The nanobody covers a mostly helical surface near the C-terminus of the bacterial acetyltransferase EpsM, where charged side chains surround small and hydrophobic ones. Every structure and binding outcome here is computed, not measured.

Target: MIIEFEGKTPRIHPTAWIAPTAVIIGDVEIGPDSSVFYGCVLRADVNAIRIGARTNIQDNSVLHVDGNAPCILGDDVTVGHMALVHGTTVGNGTLVGMKSTLLSRSVIGEGALIAAGAVVLEDMEIPDRALAAGVPAKIRRELSEEQSAGFIPHAGRYVELSKRHNAALGE

Starting nanobody: QLQLVESGGGLVQAGGSLRLSCTASGSFYDMGWFRQGPGKEREFVAVIFIGSGFTYYVDSVKGRFTISRDNAKNTLYLQMNSLKSEDTAVYYCAAASEPGSLMRYWGKGTRVTVSS

Predicted structure:
């Protein structure tokens, strides 16, 4: 469901896939080959949501914003099921674990891993290739280059999977 | 145990071609190629997904590189055409241990040097 809010309508690249049960509201831009899975809510009513290419937002995740904090996801980002990404900037190739919470004005680097269930506090900075985990999240270690590089084809699998979901729904 | 052995690297002039091979010693799922250039972090190049056969490439190599696999020989290939100096890197074969999982197995790499 695509909803205009206060004169701003979501702009979704033609090759992106949006599940039928997803709700996308307001000042949202979604790049090529990105996907928004079932039950997601992307609500850009008081600031912008910007999503790059080949990024996947998995089932029942919520993206929201603050008046001073847009939500910006780069390319090849994976947002696991039931995550809350709230006014956060997330670098390319990062994996945001399922059920994690990213709070306003936090900044996540490239090729990072936010562990499942982690809570990244407001204004927290997570470096490139960092593993962050816990409640509240702490930087636990640096990922190997192999681990971080592997997040790119992982996002690619969701590009392929979203095309299969689109085909199954449009039969 | 899954082992991955790359071959086919070497020195080539810009505009030339090379074919890399990766022989797997056992069963594998998704397989791909990564590379690490001088002073750079390891980056994704191409992957082929088991079952579907869907191929996926980093933008900088689209139209020049082709990933393929021969299931009978348990071998992954990377055909590299129209090589550029920026393609100079150590190329690594990688494989997933389970369907849909991250890459867990890595070869030791094969060096490709593209001279201008």
């Amino acid at each position: 469901m695509i909803i205009e809010f206060e004169g701003k309508t979501p702009r979704i690249h033609p090759t992106a896939w949006i599940a039928p049960t997803a709700v996308i509201i307001g000042d949202v831009e979604i790049g090529p080959d990105s996907s928004v899975f079932y039950g997601c809510v992307l609500r850009a009513d008081v600031n912008a949501i910007r999503i790059g290419a080949r990024t996947n937002i998995q089932d029942n995740s919520v993206l929201h914003v603050d008046g001073n904090a847009p939500c910006i996801l780069g390319d090849d980002v994976t947002v696991g099921h039931m995550a809350l990404v709230h006014g956060t900037t997330v670098g390319n190739g990062t994996l945001v674990g399922m059920k994690s919470t990213l709070l306003s004005r936090s900044v996540i680097g490239e090729g990072a891993l936010i562990a499942a269930g982690a809570v990244v506090l407001e204004d927290m900075e997570i470096p490139d290739r960092a593993l962050a985990a816990g409640v509240p999240a702490k930087i636990r270690r640096e990922l190997s280059e192999e681990q971080s590089a592997g997040f790119i084809p992982h996002a690619g699998r969701y590009v392929e999977l979203s095309k299969r979901h689109n085909a199954a729904l449009g039969e | 145990q899954l082992q991955l052995v790359e071959s086919g690297g070497g020195l080539v002039q810009a505009g030339g071609s090379l074919r890399l091979s990766c022989t797997a010693s056992g069963s594998f799922y998704d397989m791909g190629w990564f590379r690490q250039g001088p002073g750079k972090e390891r980056e994704f190049v191409a992957v082929i997904f088991i079952g579907s056969g869907f191929t996926y490439y980093v933008d900088s190599v689209k139209g020049r590189f082709t990933i393929s696999r021969d299931n009978a020989k348990n071998t992954l290939y990377l055909q590299m055409n129209s090589l550029k100096s920026e393609d100079t890197a150590v190329y690594y074969c990688a494989a997933a241990s389970e369907p849909g999982s991250l890459m867990r197995y890595w070869g030791k790499g094969t060096r490709v040097t593209v001279s201008s």

Numbering is sequential along each chain, not by an antibody scheme, so every residue above 116 is the target's. At the start, the binder's framework residues Phe34, Phe44 and Val47 gather around target Pro153, while its Asp30 pairs with target Arg157. Each variant is made from the parent, the best design so far.

The Phe49→Glu + Phe54→Lys + Leu102→Tyr variant's predicted affinity decreases. In the parent, the two CDR2 phenylalanines rest on target Gly156, Arg157 and Glu160, and CDR3's Leu102 lies against Phe151 and His154. The variant has no reliable pose; trading rings for charges may cost packing, but no substitution can be singled out.

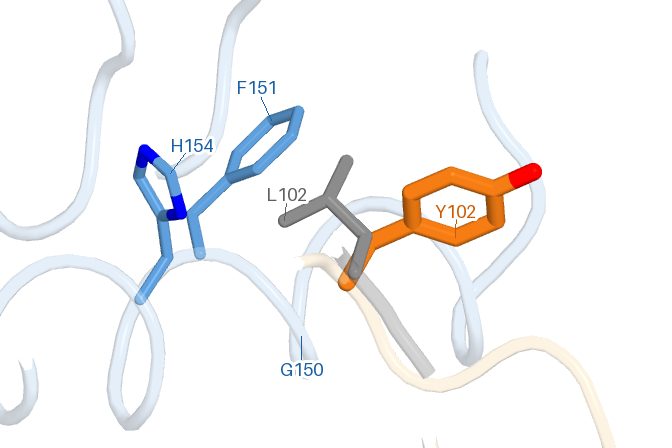
Leu102→Tyr on the parent's pose, with the old side chain gray, the new one orange, and target Gly150, Phe151 and His154 blue. These views use one predicted model apiece and draw its polar contacts as dashes; the text counts only contacts that most of the models share.

Variant Gly100→Asp behaves as an improved binder in the prediction and becomes the parent. This CDR3 glycine only grazes target His154 and Arg157, whereas aspartate forms a salt bridge with Arg157, the likely source of the gain.

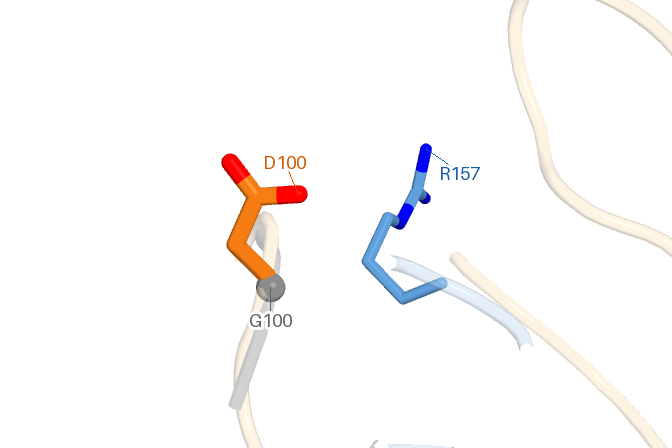
Gly100→Asp beside target Arg157.

Asp30→Glu renders the modelled binder far less sticky toward the target. The CDR1 aspartate makes a salt bridge with Arg157, and with glutamate no dependable pose emerges. Since the charge is unchanged, side-chain length seems to matter.

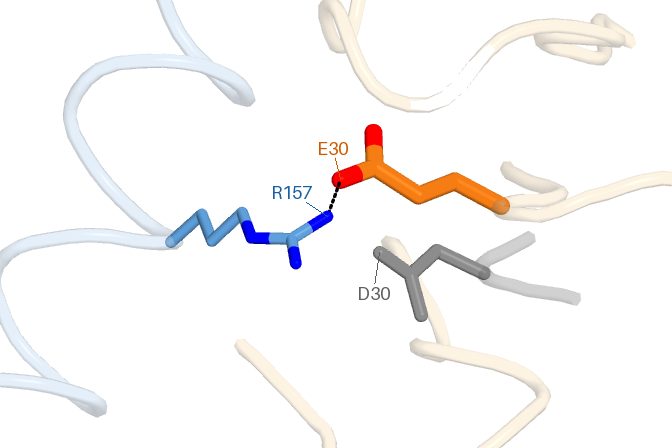
Asp30→Glu beside target Arg157.

Incorporating Ser52→Gly + Tyr56→Phe + Leu102→Gln is predicted to reduce affinity sharply. The variant, which cannot be placed confidently, lacks the hydroxyls that link Ser52 to target Glu160 and Tyr56 to target Arg54 and Asp76. It also turns a hydrophobic contact polar, and any of these changes could be responsible.

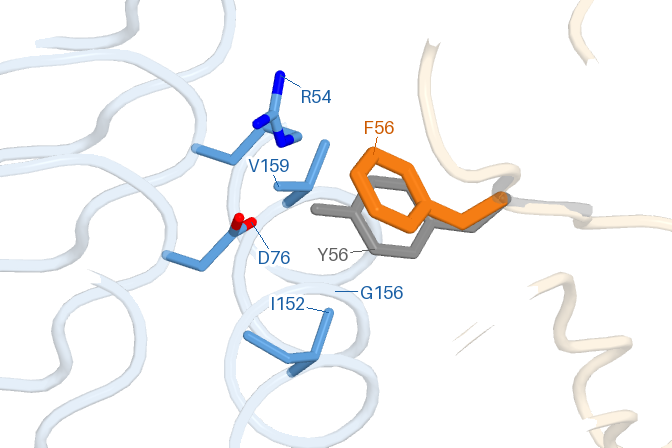
Tyr56→Phe on the parent's pose, near target Arg54 and Asp76.

With Phe49→Tyr in place, the binder is predicted to outperform the parent, and the substitution is kept. The ring still lies over target Gly156, Arg157 and Glu160, and its hydroxyl now hydrogen-bonds to the backbone of Pro153 and Arg157. This apparently outweighs a lost salt bridge between binder Asp59 and target Arg54.

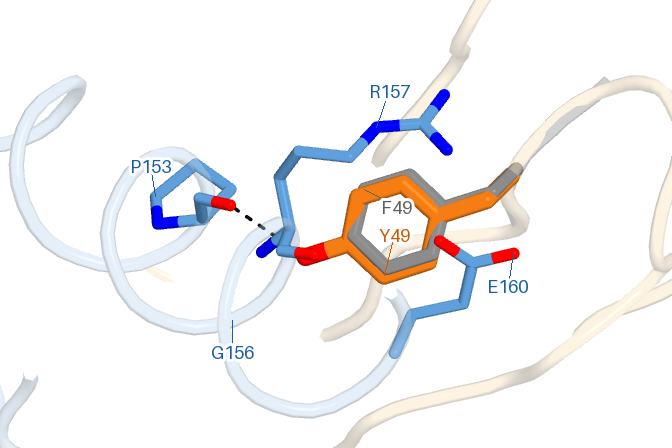
Phe49→Tyr with target Pro153, Gly156, Arg157 and Glu160.

The Gly51→Tyr variant's computed affinity drops steeply. Gly51 has no lasting target contact and the variant has no trustworthy pose, so contacts offer no explanation. The CDR2 loop may need glycine's backbone freedom.

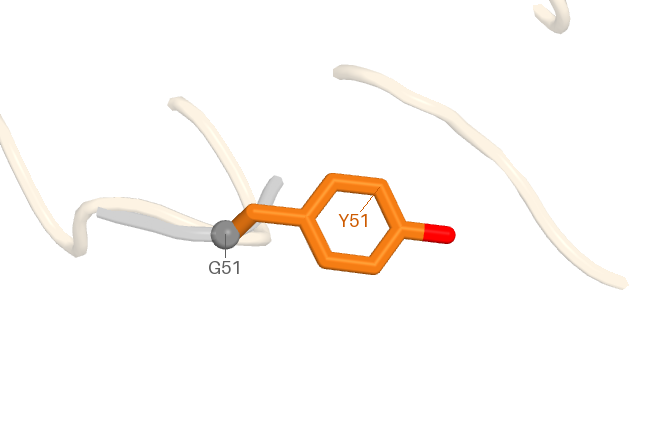
Gly51→Tyr, with no target residue near enough to draw.

Variant Ser52→Thr + Leu102→Asn behaves as a severely compromised binder in the model. Threonine adds a methyl where serine hydrogen-bonds to target Glu160, and asparagine replaces the hydrocarbon lying against Phe151 and His154. Without a reliable pose, crowding and lost packing both remain possible.

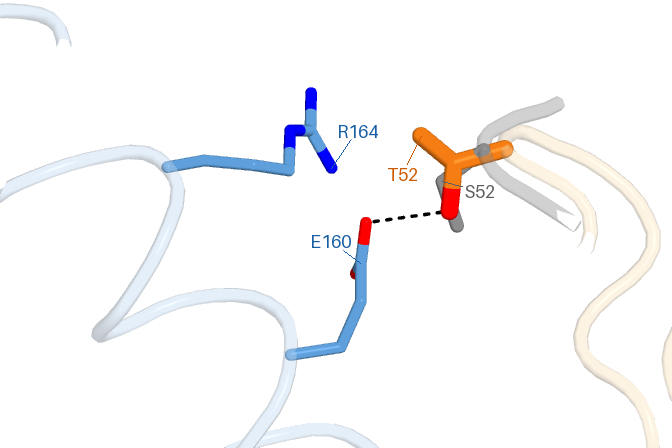
Ser52→Thr near target Glu160 and Arg164.

Pro99→Ile + Arg104→Tyr renders the modelled binder stickier, and both carry forward. Neither old CDR3 residue holds a steady contact. Ile99 now nestles against target Arg157, Tyr158 and Leu161, with a backbone hydrogen bond to Arg157, while Tyr104 covers Gly150 and Pro153 and also bonds to Arg157. Elsewhere, binder Tyr29 gains contacts with Arg157, Glu160 and Arg164, Leu102 loses its packing, and Tyr56 releases target Asp76. Either substitution could drive the gain.

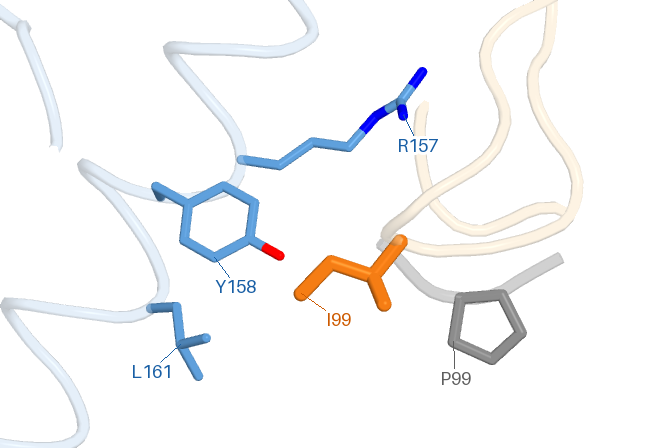
Pro99→Ile with target Arg157, Tyr158 and Leu161, the old binder laid onto the new pose.

Incorporating Phe54→Trp + Glu98→Ser + Met103→Asn is expected to boost affinity, and all three join the parent. Trp54 spans target Val159, Glu160 and Lys163 as phenylalanine does, but with a larger ring system. Ser98 gains a backbone hydrogen bond to Arg157, and Asn103 replaces packing on Gln147 with a hydrogen bond. Together they seem to outweigh the loss of binder Arg42's salt bridge to Glu146.

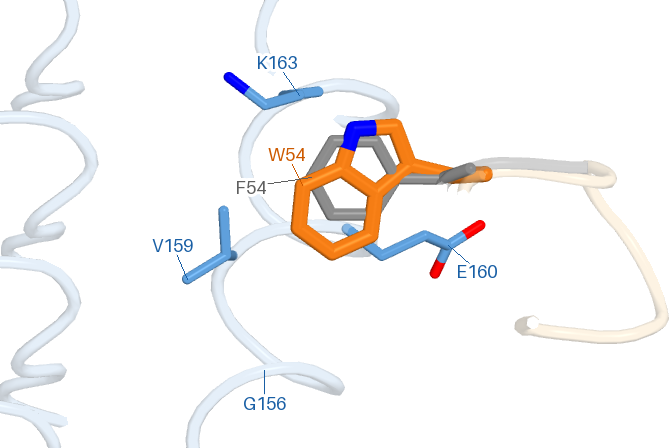
Phe54→Trp with target Val159, Glu160 and Lys163.

With Tyr29→Leu + Ser98→Tyr + Asp100→Ser in place, the binder falls far below the parent in predicted affinity. Leu29 loses tyrosine's contact with target Arg157, Tyr98 keeps the backbone bond, and Ser100 removes a negative charge that by now only brushes Arg157. Binder Trp54 also slips off Glu160. Weaker support around the arginine is a plausible cause.

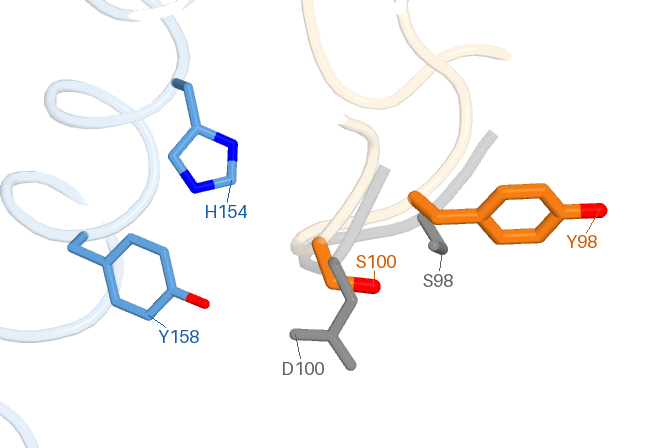
Asp100→Ser + Ser98→Tyr near target His154 and Tyr158.

The Asp30→Pro + Ser101→Glu variant's predicted affinity decreases greatly, and its pose is uncertain. Proline cannot keep the salt bridge to target Arg157 and restricts the backbone. Glutamate might also disturb CDR3 where Ser101 makes backbone hydrogen bonds to His154 and Arg157.

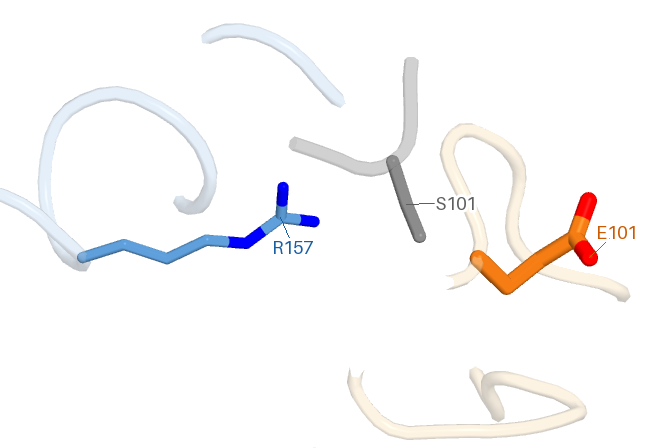
Ser101→Glu on the parent's pose, beside target Arg157.

Variant Ile99→Leu behaves much like the parent in predicted binding, so Ile99 stays. Leucine preserves the backbone bond and the packing on target Arg157 and Tyr158, and reaches Leu161 without clear benefit. Either hydrophobic shape appears to fit.

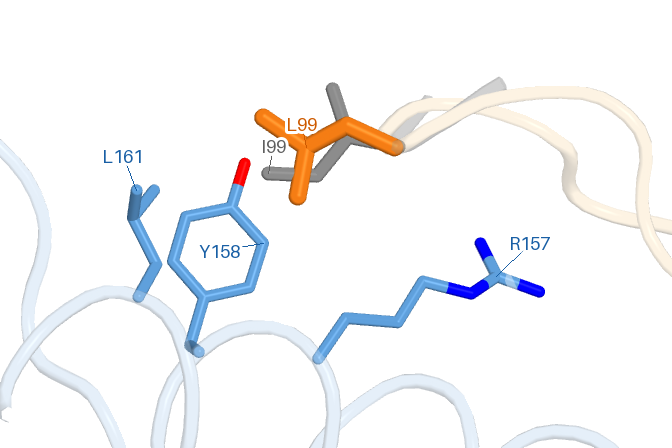
Ile99→Leu with target Arg157, Tyr158 and Leu161.

Ser52→Asn + Ser98→His leaves the modelled binder about as sticky as before, and the parent is retained. Asn52 touches target Glu160 without serine's hydrogen bond, suggesting that bond is dispensable here. His98 keeps the backbone bond to Arg157, which seems to require no particular side chain at this position.

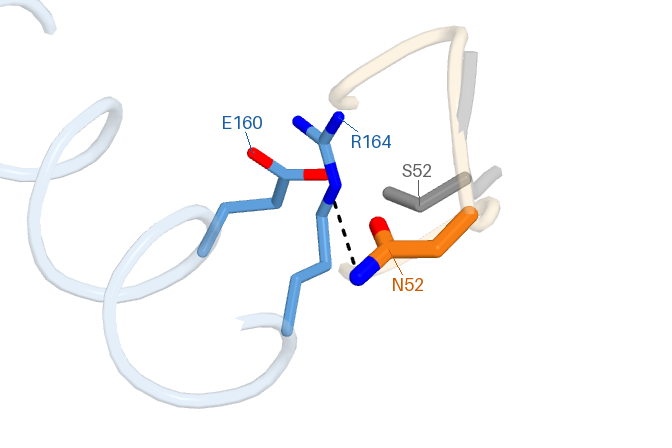
Ser52→Asn near target Glu160 and Arg164.

Incorporating Ser52→Arg + Trp54→Pro + Leu102→Phe is predicted to cut affinity heavily, and no convincing pose results. Proline removes the ring covering target Val159, Glu160 and Lys163. Arginine adds bulk beside Glu160, as does phenylalanine near target Leu95, Phe151 and His154; their effects cannot be separated.

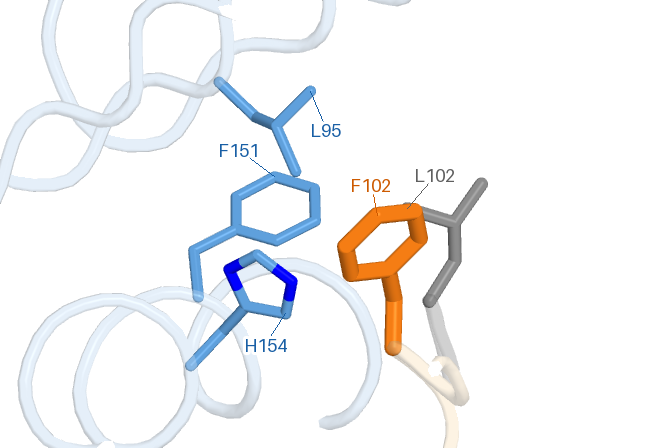
Leu102→Phe near target Leu95, Phe151 and His154.

With Tyr49→Asn in place, the binder underperforms the parent in the prediction. Asparagine touches only target Glu160, giving up the backbone hydrogen bonds and the packing on Gly156 and Arg157, and binder Ser98 loses its bond to Arg157. A polar group without the ring's reach appears insufficient.

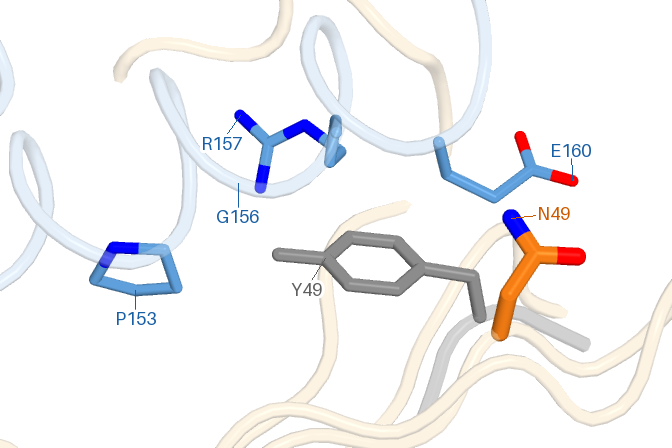
Tyr49→Asn with target Pro153, Gly156, Arg157 and Glu160.

The Ile99→Glu variant's computed affinity falls sharply. The backbone bond to target Arg157 survives, but packing on Arg157 and Tyr158 disappears, as does binder Ser98's bond. Even beside an arginine, this position seems to need hydrophobic surface more than negative charge.

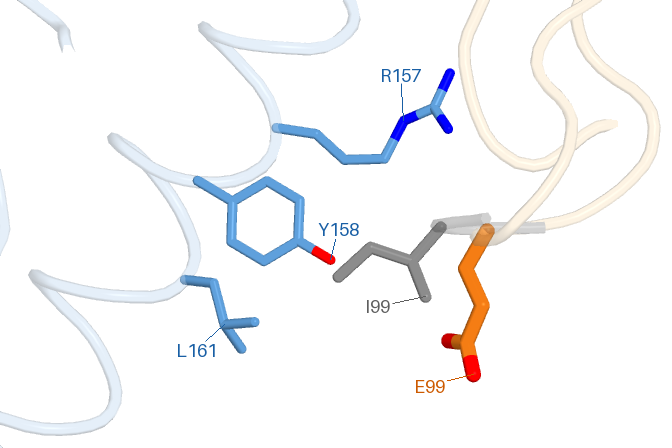
Ile99→Glu with target Arg157, Tyr158 and Leu161.

Variant Asp30→Asn + Tyr104→Arg behaves as a much weaker binder in the model and has no well-defined pose. Asparagine neutralizes the salt-bridge partner of target Arg157, while arginine replaces the ring over Gly150 and Pro153. Both make the binder more positive near Arg157, which is probably unfavorable.

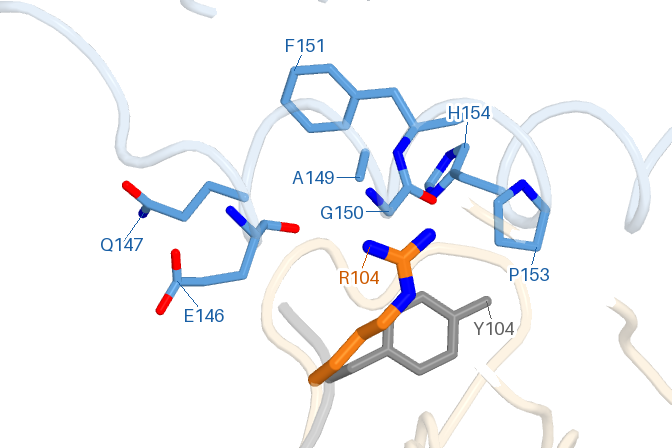
Tyr104→Arg on the parent's pose, near target Gly150, Pro153 and His154.

Ser52→Asp + Asp100→Glu + Leu102→Ile renders the binder far less sticky in the prediction. Asp52 loses contact with target Glu160, while Glu100 and Ile102 merely skim the target, like their predecessors. Repulsion between Asp52 and Glu160 is a reasonable explanation, though no variant isolates it.

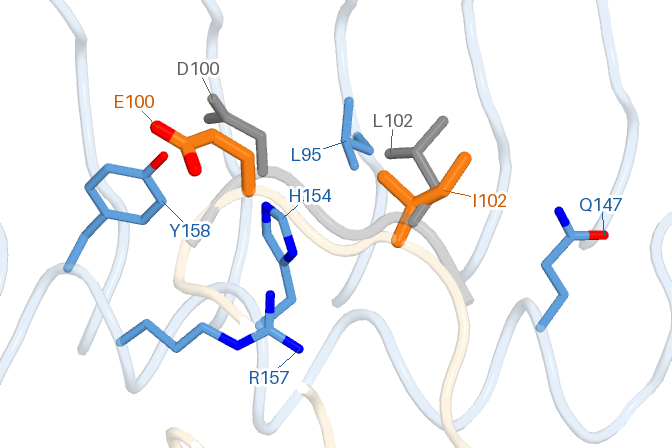
Leu102→Ile + Asp100→Glu near target Leu95, Gln147, His154 and Arg157.

The best design carries Phe49→Tyr + Phe54→Trp + Glu98→Ser + Pro99→Ile + Gly100→Asp + Met103→Asn + Arg104→Tyr. It is predicted to bind far better than the start, with a confidently modelled interface.

Final nanobody: QLQLVESGGGLVQAGGSLRLSCTASGSFYDMGWFRQGPGKEREFVAVIYIGSGWTYYVDSVKGRFTISRDNAKNTLYLQMNSLKSEDTAVYYCAAASSIDSLNYYWGKGTRVTVSS

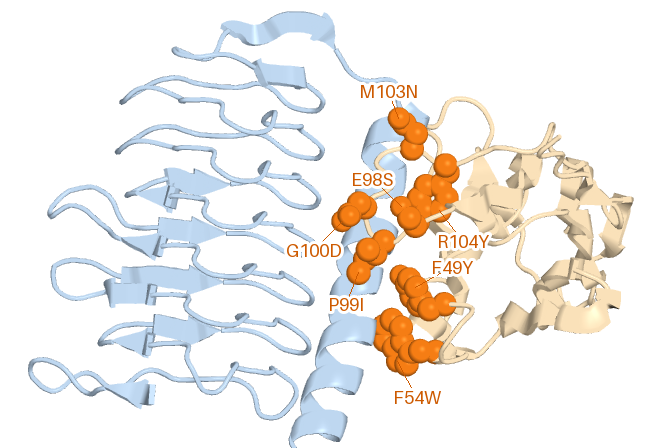
The final complex, with the target pale blue, the binder pale orange, and side chains that differ from the start as orange spheres.

The predictions favor a binder that surrounds target Arg157 while framework Phe34, Phe44 and Val47 enclose Pro153. Single substitutions support aspartate at binder position 30 for the salt bridge, tyrosine at 49 for packing and hydrogen bonds to the helix backbone, and isoleucine or leucine at 99 against Arg157 and Tyr158. They also favor glycine at 51 and aspartate at 100, although the latter's salt bridge does not persist. Evidence from combined substitutions points to Tyr104 over Gly150 and Pro153, Trp54 along Val159 to Lys163, Asn103 at Gln147, Tyr29 on Arg157, and a small, neutral polar residue at 52; position 98 appears more tolerant. The predictions disfavor lengthening Asp30, losing the ring at 49, and placing tyrosine at 51 or glutamate at 99. Less certainly, they also disfavor an acid facing target Glu160 and added positive charge near Arg157.